# Designing a minibinder for a Salinarimonas thioesterase

An exposed β-strand poses a chemical problem: a partner must replace the water around its backbone while accommodating a row of greasy and charged side chains. Here such a strand lies beside a helix in a thioesterase from Salinarimonas, and the partner is a 76-residue minibinder. All structures and outcomes are computed, with each verdict on binding predicted from a score of the modeled interface.

Target sequence: MTDTPDIAALRADPRVAHARDVLRFSDCDALGHVNNVVYATLCESGRVTFLRERLPSVERRGVAFVIVKLVIEFEAELHYPGEVETLTWLSRLGRTSFTLSQAILSGDTRAAKAEGVCVAIDEATRKPIAFEGETRAMMEGLVVG

Starting binder: SEKEPIDIDFGGKSKEEIRELIKEIDPDFDGDFIIYTDPGGKFLQFRKGNKLYLIPYVDSEELLRERLRIVLEEMR

Backbone model:
Amino acid sequence: MTDTPDIAALRADPRVAHARDVLRFSDCDALGHVNNVVYATLCESGRVTFLRERLPSVERRGVAFVIVKLVIEFEAELHYPGEVETLTWLSRLGRTSFTLSQAILSGDTRAAKAEGVCVAIDEATRKPIAFEGETRAMMEGLVVG
Amino acid sequence: SEKEPIDIDFGGKSKEEIRELIKEIDPDFDGDFIIYTDPGGKFLQFRKGNKLYLIPYVDSEELLRERLRIVLEEMR
């Protein structure tokens, strides 16, 4: 039995952030294929959206989130013209790190999925900061999956 | 005339020096990689199959080695 509601469930989950972007002519090569770097840009758009909408209080306390690894798995082509929806959610919470998982959607088709590992650092010292107390409890409530 | 040093792309290392680090960490590595820059930053990029692995810029060899170890192990 295959469970097909993963995308529909993610779209309905209030913990999941939504970014919408319009593909531009300059995003494509001469054959109409969306350049690989554009997928990373779409991931960045989704990641920034998630951080601003779901973690604004943590970001404002002199904590920066830096991405240290991004993996993108291509599943279907994106084509100009078109719109892209990028879903982003917290999929794993570590001591000083967390994983944001992403789905890059063209309509109901997942064009790519991604995982980005982020680390919290003190803006002044540039050292990692552990998630503790109320901050950790709030972030644990955002974990999907 | 004076010679200027070549700009260092990652952790104070050129692309060739990064290739040497990769061979130290994973002697069996037979893939390729590129360094690219866009307005969002500078990245080390590896491709394997339908996956793209990206390491954003780091400013130290220690961090670069740690990131490479993680990504190379994941690519196996």
């Amino acid at each position: 039995m295959t469970d097909t509601p993963d995308i529909a469930a993610l779209r309905a989950d209030p913990r999941v952030a939504h970014a919408r972007d319009v593909l531009r002519f300059s995003d494509c090569d001469a054959l109409g294929h969306v350049n690989n770097v554009v997928y990373a840009t779409l991931c960045e758009s989704g990641r920034v959206t998630f951080l601003r909408e779901r973690l604004p209080s943590v970001e404002r306390r002199g904590v920066a989130f830096v991405i240290v690894k991004l993996v993108i798995e291509f599943e279907a082509e994106l084509h100009y013209p078109g719109e892209v929806e990028t879903l982003t959610w917290l999929s794993r919470l570590g001591r000083t790190s967390f994983t944001l998982s992403q789905a890059i959607l063209s309509g109901d088709t997942r064009a790519a999925k991604a995982e980005g590992v982020c680390v919290a650092i003190d803006e002044a010292t540039r050292k990692p900061i552990a998630f503790e107390g109320e901050t950790r409890a709030m972030m644990e409530g955002l974990v999907v999956g | 005339s004076e010679k200027e040093p070549i700009d260092i792309d990652f952790g104070g290392k050129s692309k060739e020096e990064i290739r040497e680090l990769i061979k130290e960490i994973d002697p069996d590595f037979d893939g390729d990689f590129i360094i690219y820059t866009d307005p969002g930053g500078k990245f080390l990029q590896f491709r394997k199959g339908n996956k793209l692995y990206l390491i954003p810029y780091v400013d130290s060899e220690e961090l670069l080695r740690e990131r490479l170890r993680i990504v190379l192990e994941e690519m196996r």

The binder's third strand pairs with the target strand running from Ile67 to Phe74. Each candidate carries substitutions in the binder and is compared with the parent sequence, the best design so far.

1. What follows from Y36A, K51V and V71K, at residues touching target Val37, Glu73 and Lys69, respectively? Predicted affinity decreases sharply. No reliable binding arrangement emerges. Removing an aromatic ring and placing a lysine near target Lys69 are both plausible causes.

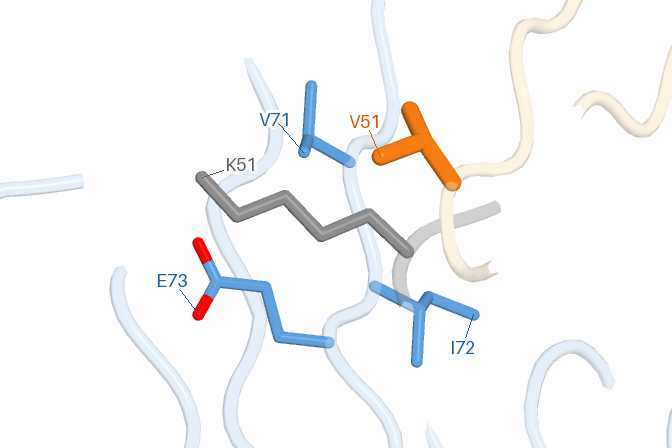
K51V near target Val71, Ile72 and Glu73, with the old side chain gray, the new one orange and target residues blue. Throughout, dashed lines are the polar contacts of just the one model drawn; a bond that most other predictions lack is treated as absent in the text.

2. How do R47K, L52E and L54F fare? Arg47 grazes target Asn36 and Phe74, Leu52 meets target Ile72 and Phe74, and Leu54 meets target Leu70. The candidate is inferior by the score. Both leucine positions keep their backbone hydrogen bonds, Glu52 bonds to target Asn36, and Phe54 adds target Ala40 and Ile72, while Lys47 sits clear. Burying a charge or crowding the site may outweigh these gains.

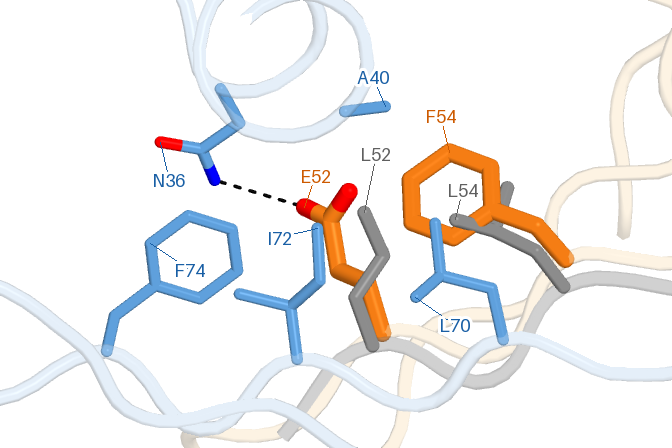
L52E and L54F with target Asn36, Ala40, Leu70, Ile72 and Phe74.

3. Pro56 rests against target Ile67 and Val68, and Arg67 against target Val68. What do P56I and R67A do? They are predicted to weaken binding greatly. Ile56 retains only target Ile67, although Ala67 still reaches target Val68. Proline's rigid ring may shape this end of the binder's strand.

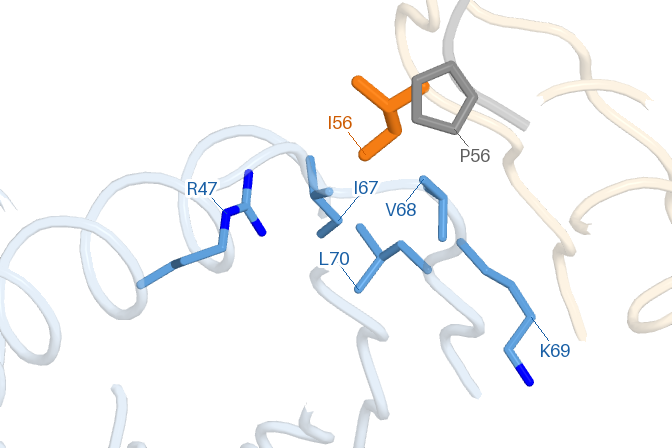
P56I with target Arg47, Ile67, Val68, Lys69 and Leu70.

4. What about L52V and L54Y, where the leucines lie against target Phe74 and Leu70? The predicted effect is negative. Strand pairing survives and Tyr54 reaches target Ala40, but Pro56 loses target Ile67 and binder Val71 loses target Lys69. The altered side-chain sizes may disturb the fit farther along.

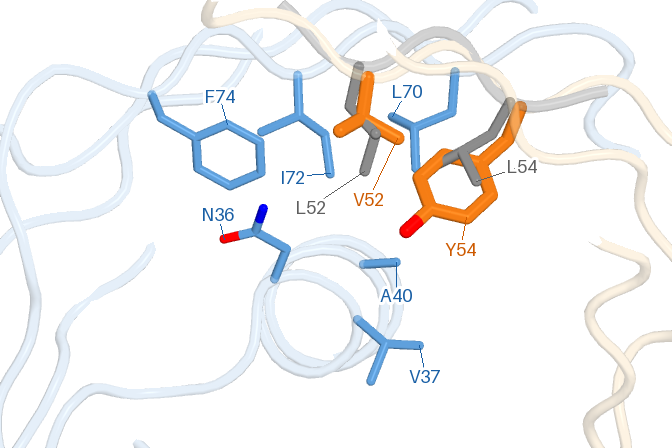
L54Y and L52V with target Asn36, Val37, Ala40, Leu70, Ile72 and Phe74.

5. What happens when K51N accompanies L54Y, changing the partners of target Glu73 and Leu70? The pair is predicted to be severely damaging. The model cannot place the binder with confidence. Since the previous candidate docks with Tyr54, losing Lys51 may add to the harm, though position 52 also differs.

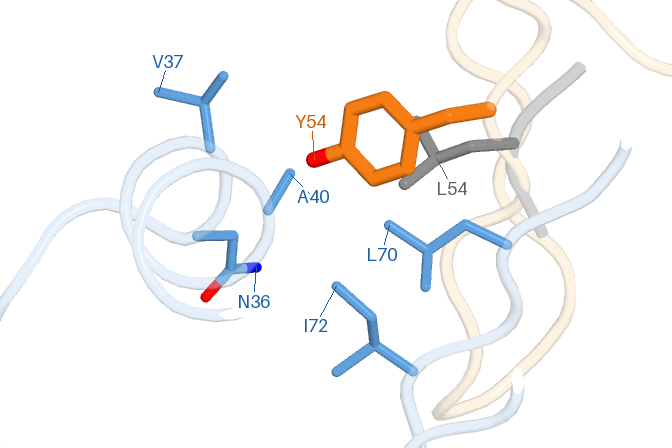
L54Y with target Asn36, Val37, Ala40, Leu70 and Ile72.

6. Asp38 only brushes target Thr41, and Phe43 has no consistent partner. How do D38L and F43W compare? Predicted affinity increases, and this becomes the parent sequence. Leu38 meets target Val37 and Trp43 reaches target Ile67. Leu52 also gains target Asn36 and Leu54 gains target Ile72, while Pro56 loses target Ile67. Broader nonpolar coverage probably helps, but neither substitution can be credited alone.

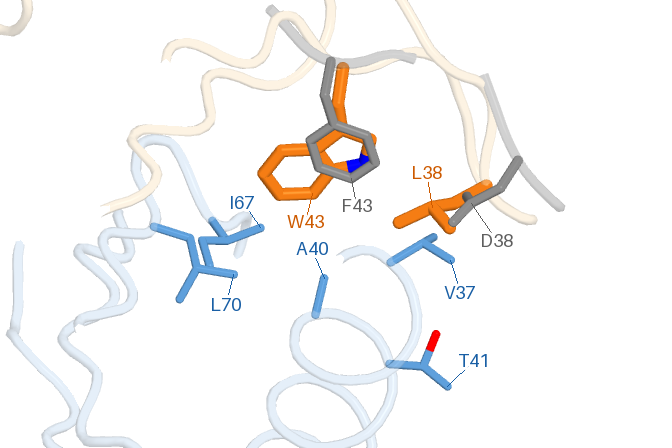
D38L and F43W with target Val37, Ala40, Thr41, Ile67 and Leu70.

7. What comes of L38M, K51E and E74F? The original residues touch target Val37, touch target Glu73 and form a salt bridge with target Lys69, respectively. This candidate is far inferior by the score. Its placement is uncertain, perhaps because Glu51 would repel target Glu73 and Phe74 in the binder cannot form a salt bridge.

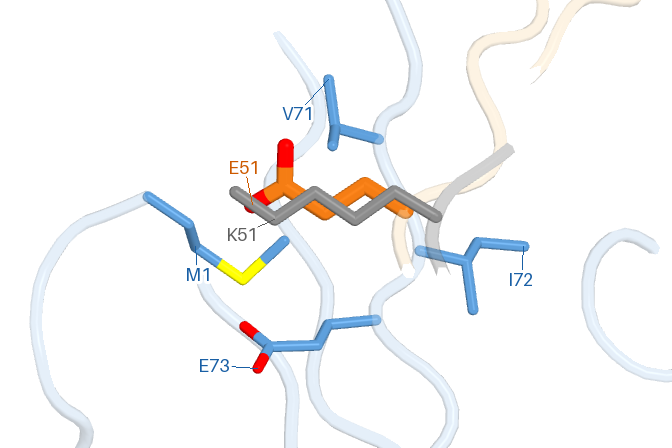
K51E with target Met1, Val71, Ile72 and Glu73.

8. Ile55 skims target Val68, and Pro56 sits against it. What is the effect of I55L and P56D? Predicted affinity falls steeply. Leu55 meets target Lys69 and Asp56 keeps target Val68, but Leu52 loses target Asn36 and Leu54 loses target Ile72. Replacing proline may loosen the strand's fit.

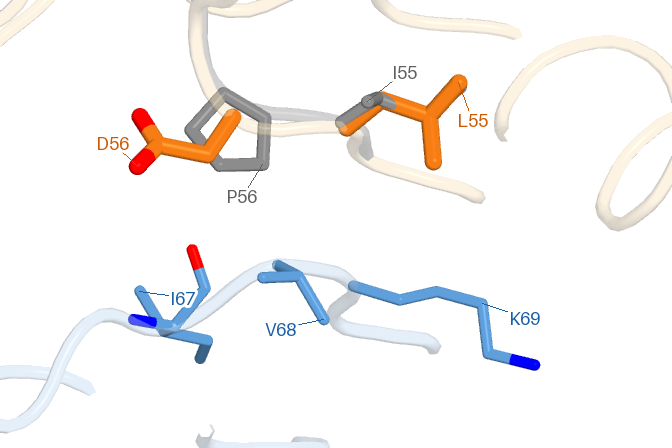
P56D and I55L with target Ile67, Val68 and Lys69.

9. How do K51V, R67G and E74D affect a binder whose original residues engage target Glu73, Val68 and Lys69? They are predicted to weaken binding. Val51 and Asp74 keep their partners, and Pro56 and Ile70 pick up target Ile67 and Lys69, but Gly67 loses target Val68. Glycine may also destabilize the binder's second helix.

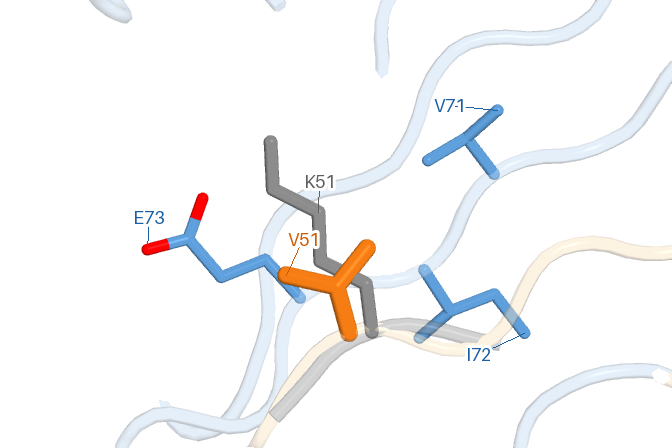
K51V with target Val71, Ile72 and Glu73.

10. What results from L38V, K51R and I55W, at residues touching target Val37, touching target Glu73 and grazing target Val68? The predicted effect is strongly negative. Arg51 forms a salt bridge with target Glu73 and Trp55 meets target Lys69, but the binder shifts. Val38, Arg67 and binder Val71 all lose contact, possibly because the bulky tryptophan displaces the helix.

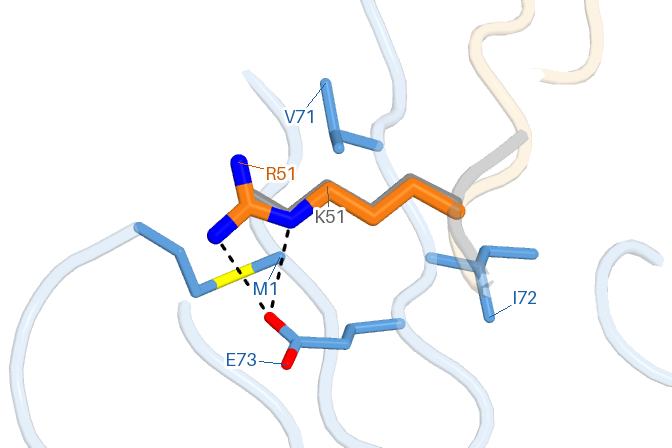
K51R with target Met1, Val71, Ile72 and Glu73.

11. Leu38 touches target Val37, Lys51 touches target Glu73, and Asp59 lies away from the interface. How do L38E, K51S and D59N fare? Predicted affinity decreases. Glu38 hydrogen-bonds to target Thr41 but approaches target Glu44, which likely repels it. Ser51 makes only faint contact, Asn50 loses one hydrogen bond to target Phe74, and Leu52 loses target Asn36.

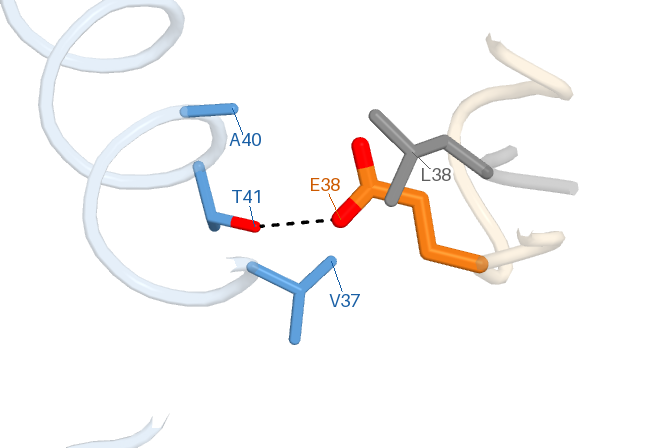
L38E with target Val37, Ala40 and Thr41.

12. What do L54F and R67D do, given that Leu54 covers target Leu70 and Ile72 and Arg67 touches target Val68? They are predicted to be highly damaging. Phe54 adds target Ala40, while Asp67 falls out of contact. Every candidate with an aromatic residue at 54 trails its parent, suggesting limited room, though aspartate's short reach may also matter.

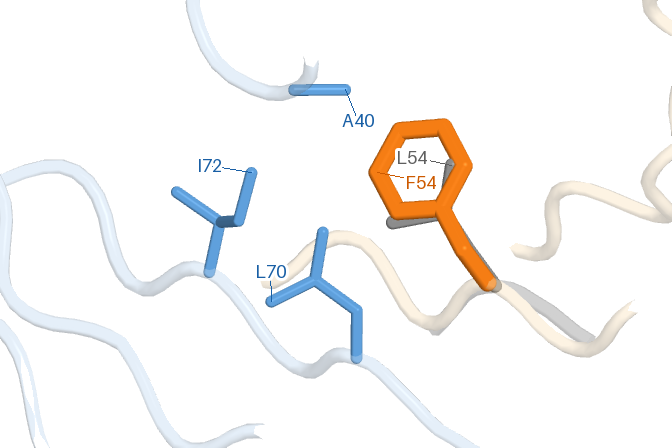
L54F with target Ala40, Leu70 and Ile72.

13. Tyr57 and Leu63 have no lasting target partners, while Glu74 pairs with target Lys69. What follows from Y57D, L63I and E74D? The candidate is superior by the score and becomes the parent sequence. Asp74 keeps the salt bridge, and the other two remain out of contact. The contacts do not explain the gain.

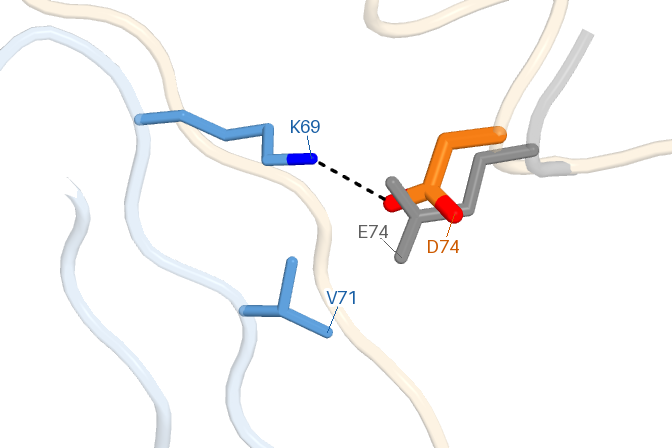
E74D with target Lys69 and Val71.

14. What about D7N, G40S and R76K, at loop residues that do not engage the target? They are predicted to be tolerated, with essentially no change, and the parent sequence stays. Only Ser40 approaches the target, brushing its Glu44, presumably too lightly to matter.

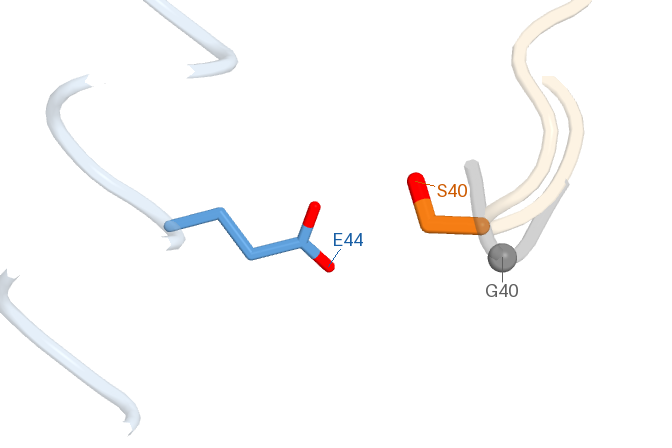
G40S with target Glu44.

15. How does G40S fare alongside I18L, when neither original residue contacts the target? The predicted effect is negative. Ser40 now hydrogen-bonds to target Glu44 through backbone and side chain, so the contacts leave the decline unexplained. Since the previous candidate tolerates Ser40, Leu18 may be disturbing the binder's own fold.

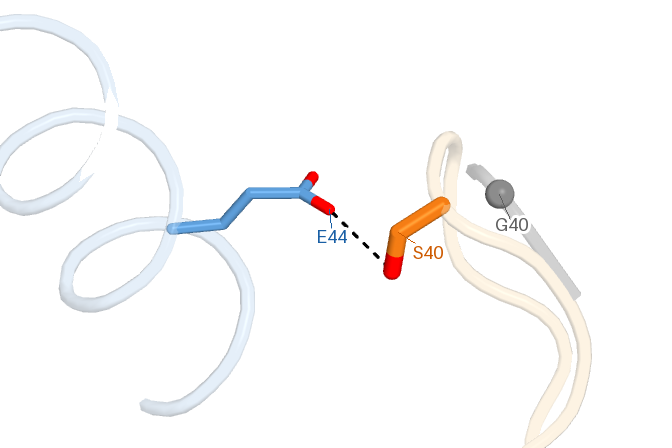
G40S with target Glu44.

16. Ile6 is off the interface, and Arg47 skims target Asn36 and Phe74. What do I6E and R47L change? Predicted affinity holds about steady, and neither is carried forward. Glu6 has no partner and Leu47 just grazes target Phe74, suggesting that both positions are peripheral.

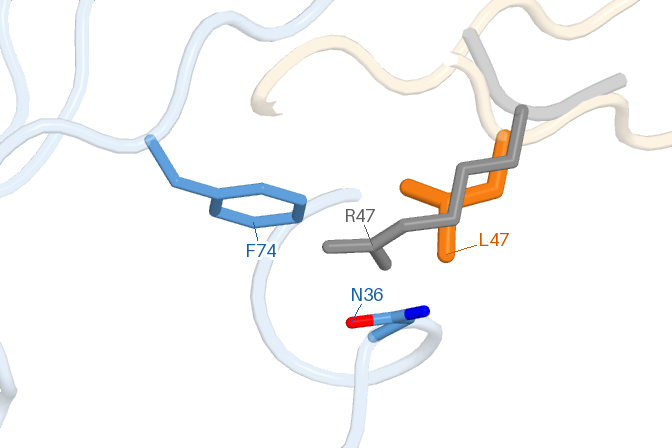
R47L with target Asn36 and Phe74.

17. In the current parent, Tyr36 touches target Val37, Pro56 touches target Ile67 and Val68, and Asp74 pairs with target Lys69. What comes of Y36Q, P56E and D74E? Predicted affinity drops substantially. Gln36 and Glu74 keep their partners, but Glu56 loses target Val68. Polar side chains at 36 and 56 probably suit these greasy surfaces poorly.

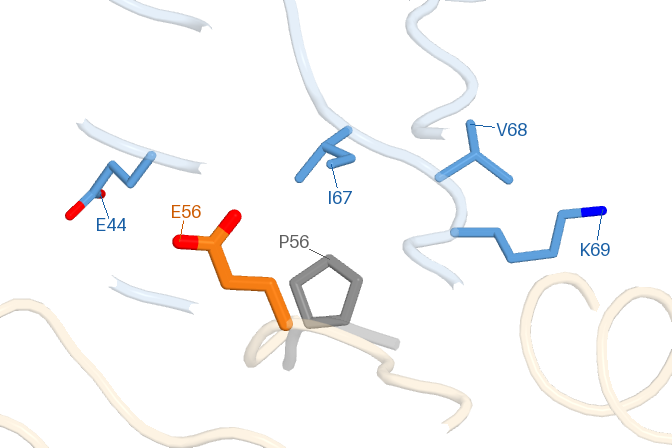
P56E with target Glu44, Ile67, Val68 and Lys69.

18. Asn50 hydrogen-bonds to the backbone of target Phe74 through its own backbone and side chain, and Tyr53 lies against target Val71. How do N50R and Y53R compare? They are far inferior by the score. Arg50 keeps only the backbone-to-backbone bond, while Arg53 still touches target Val71. The missing bond and the exchange of a ring for a charge could both contribute.

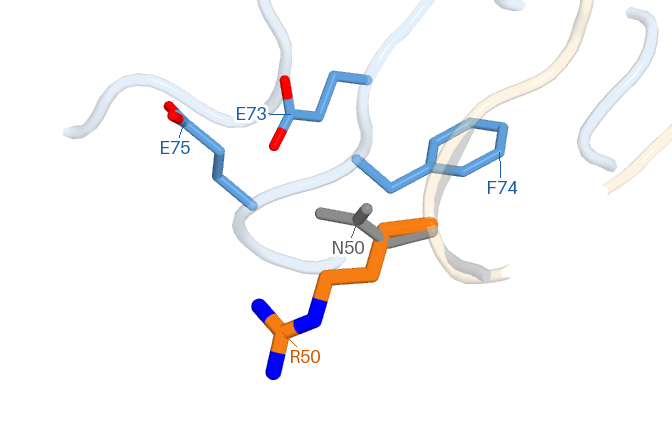
N50R with target Glu73, Phe74 and Glu75.

19. What happens with P56D, D57N and D74E, where Pro56 meets target Ile67 and Val68, Asp57 has no partner, and Asp74 pairs with target Lys69? They are predicted to weaken binding severely. Glu74 keeps the salt bridge and Ile70 gains target Lys69, but Asp56 loses target Val68 and Trp43 loses target Ile67. Again, removing proline is the likeliest cause.

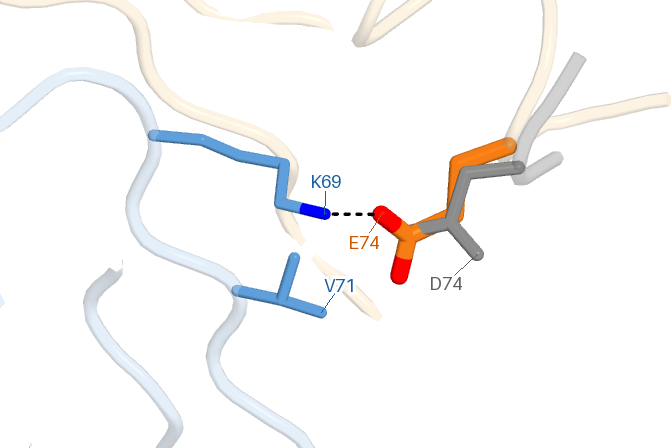
D74E with target Lys69 and Val71.

The best design is candidate 13, which carries D38L, F43W, Y57D, L63I and E74D. It is far superior to the starting binder by the score, and its interface is predicted with confidence.

Final binder: SEKEPIDIDFGGKSKEEIRELIKEIDPDFDGDFIIYTLPGGKWLQFRKGNKLYLIPDVDSEEILRERLRIVLEDMR

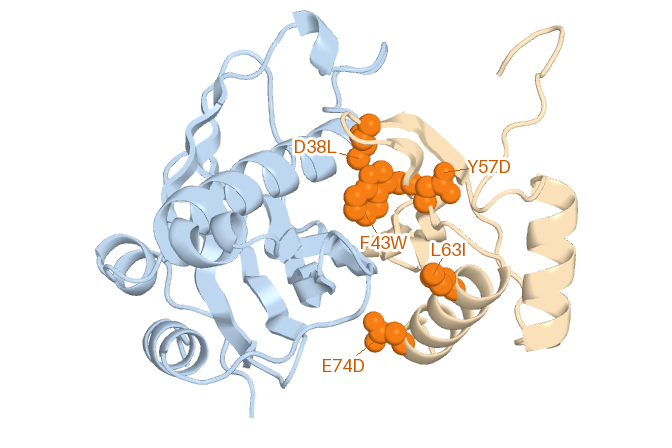
The final complex, with the target pale blue, the binder pale orange and side chains that differ from the start as orange spheres.

The predictions favor a binder that pairs its backbone with target Leu70, Ile72 and Phe74 through positions 54, 52 and 50. They favor asparagine at 50 for an additional hydrogen bond, leucines at 52 and 54, and proline at 56 beside target Ile67 and Val68. Around this strand, they favor hydrophobic cover: Tyr36 and Leu38 on target Val37, Trp43 on target Ile67, and Tyr53 on target Val71. The preferred design also keeps Lys51 beside target Glu73, long-chained Arg67 against target Val68, and Val71 and acidic Asp74 beside target Lys69.

Because substitutions come in groups, these individual preferences are inferences. The predictions argue against replacing Pro56, placing aromatic rings at 54, shortening Arg67, or introducing acids at 38 and 51. Nor do they reward an extra hydrogen bond or salt bridge when the surrounding fit suffers.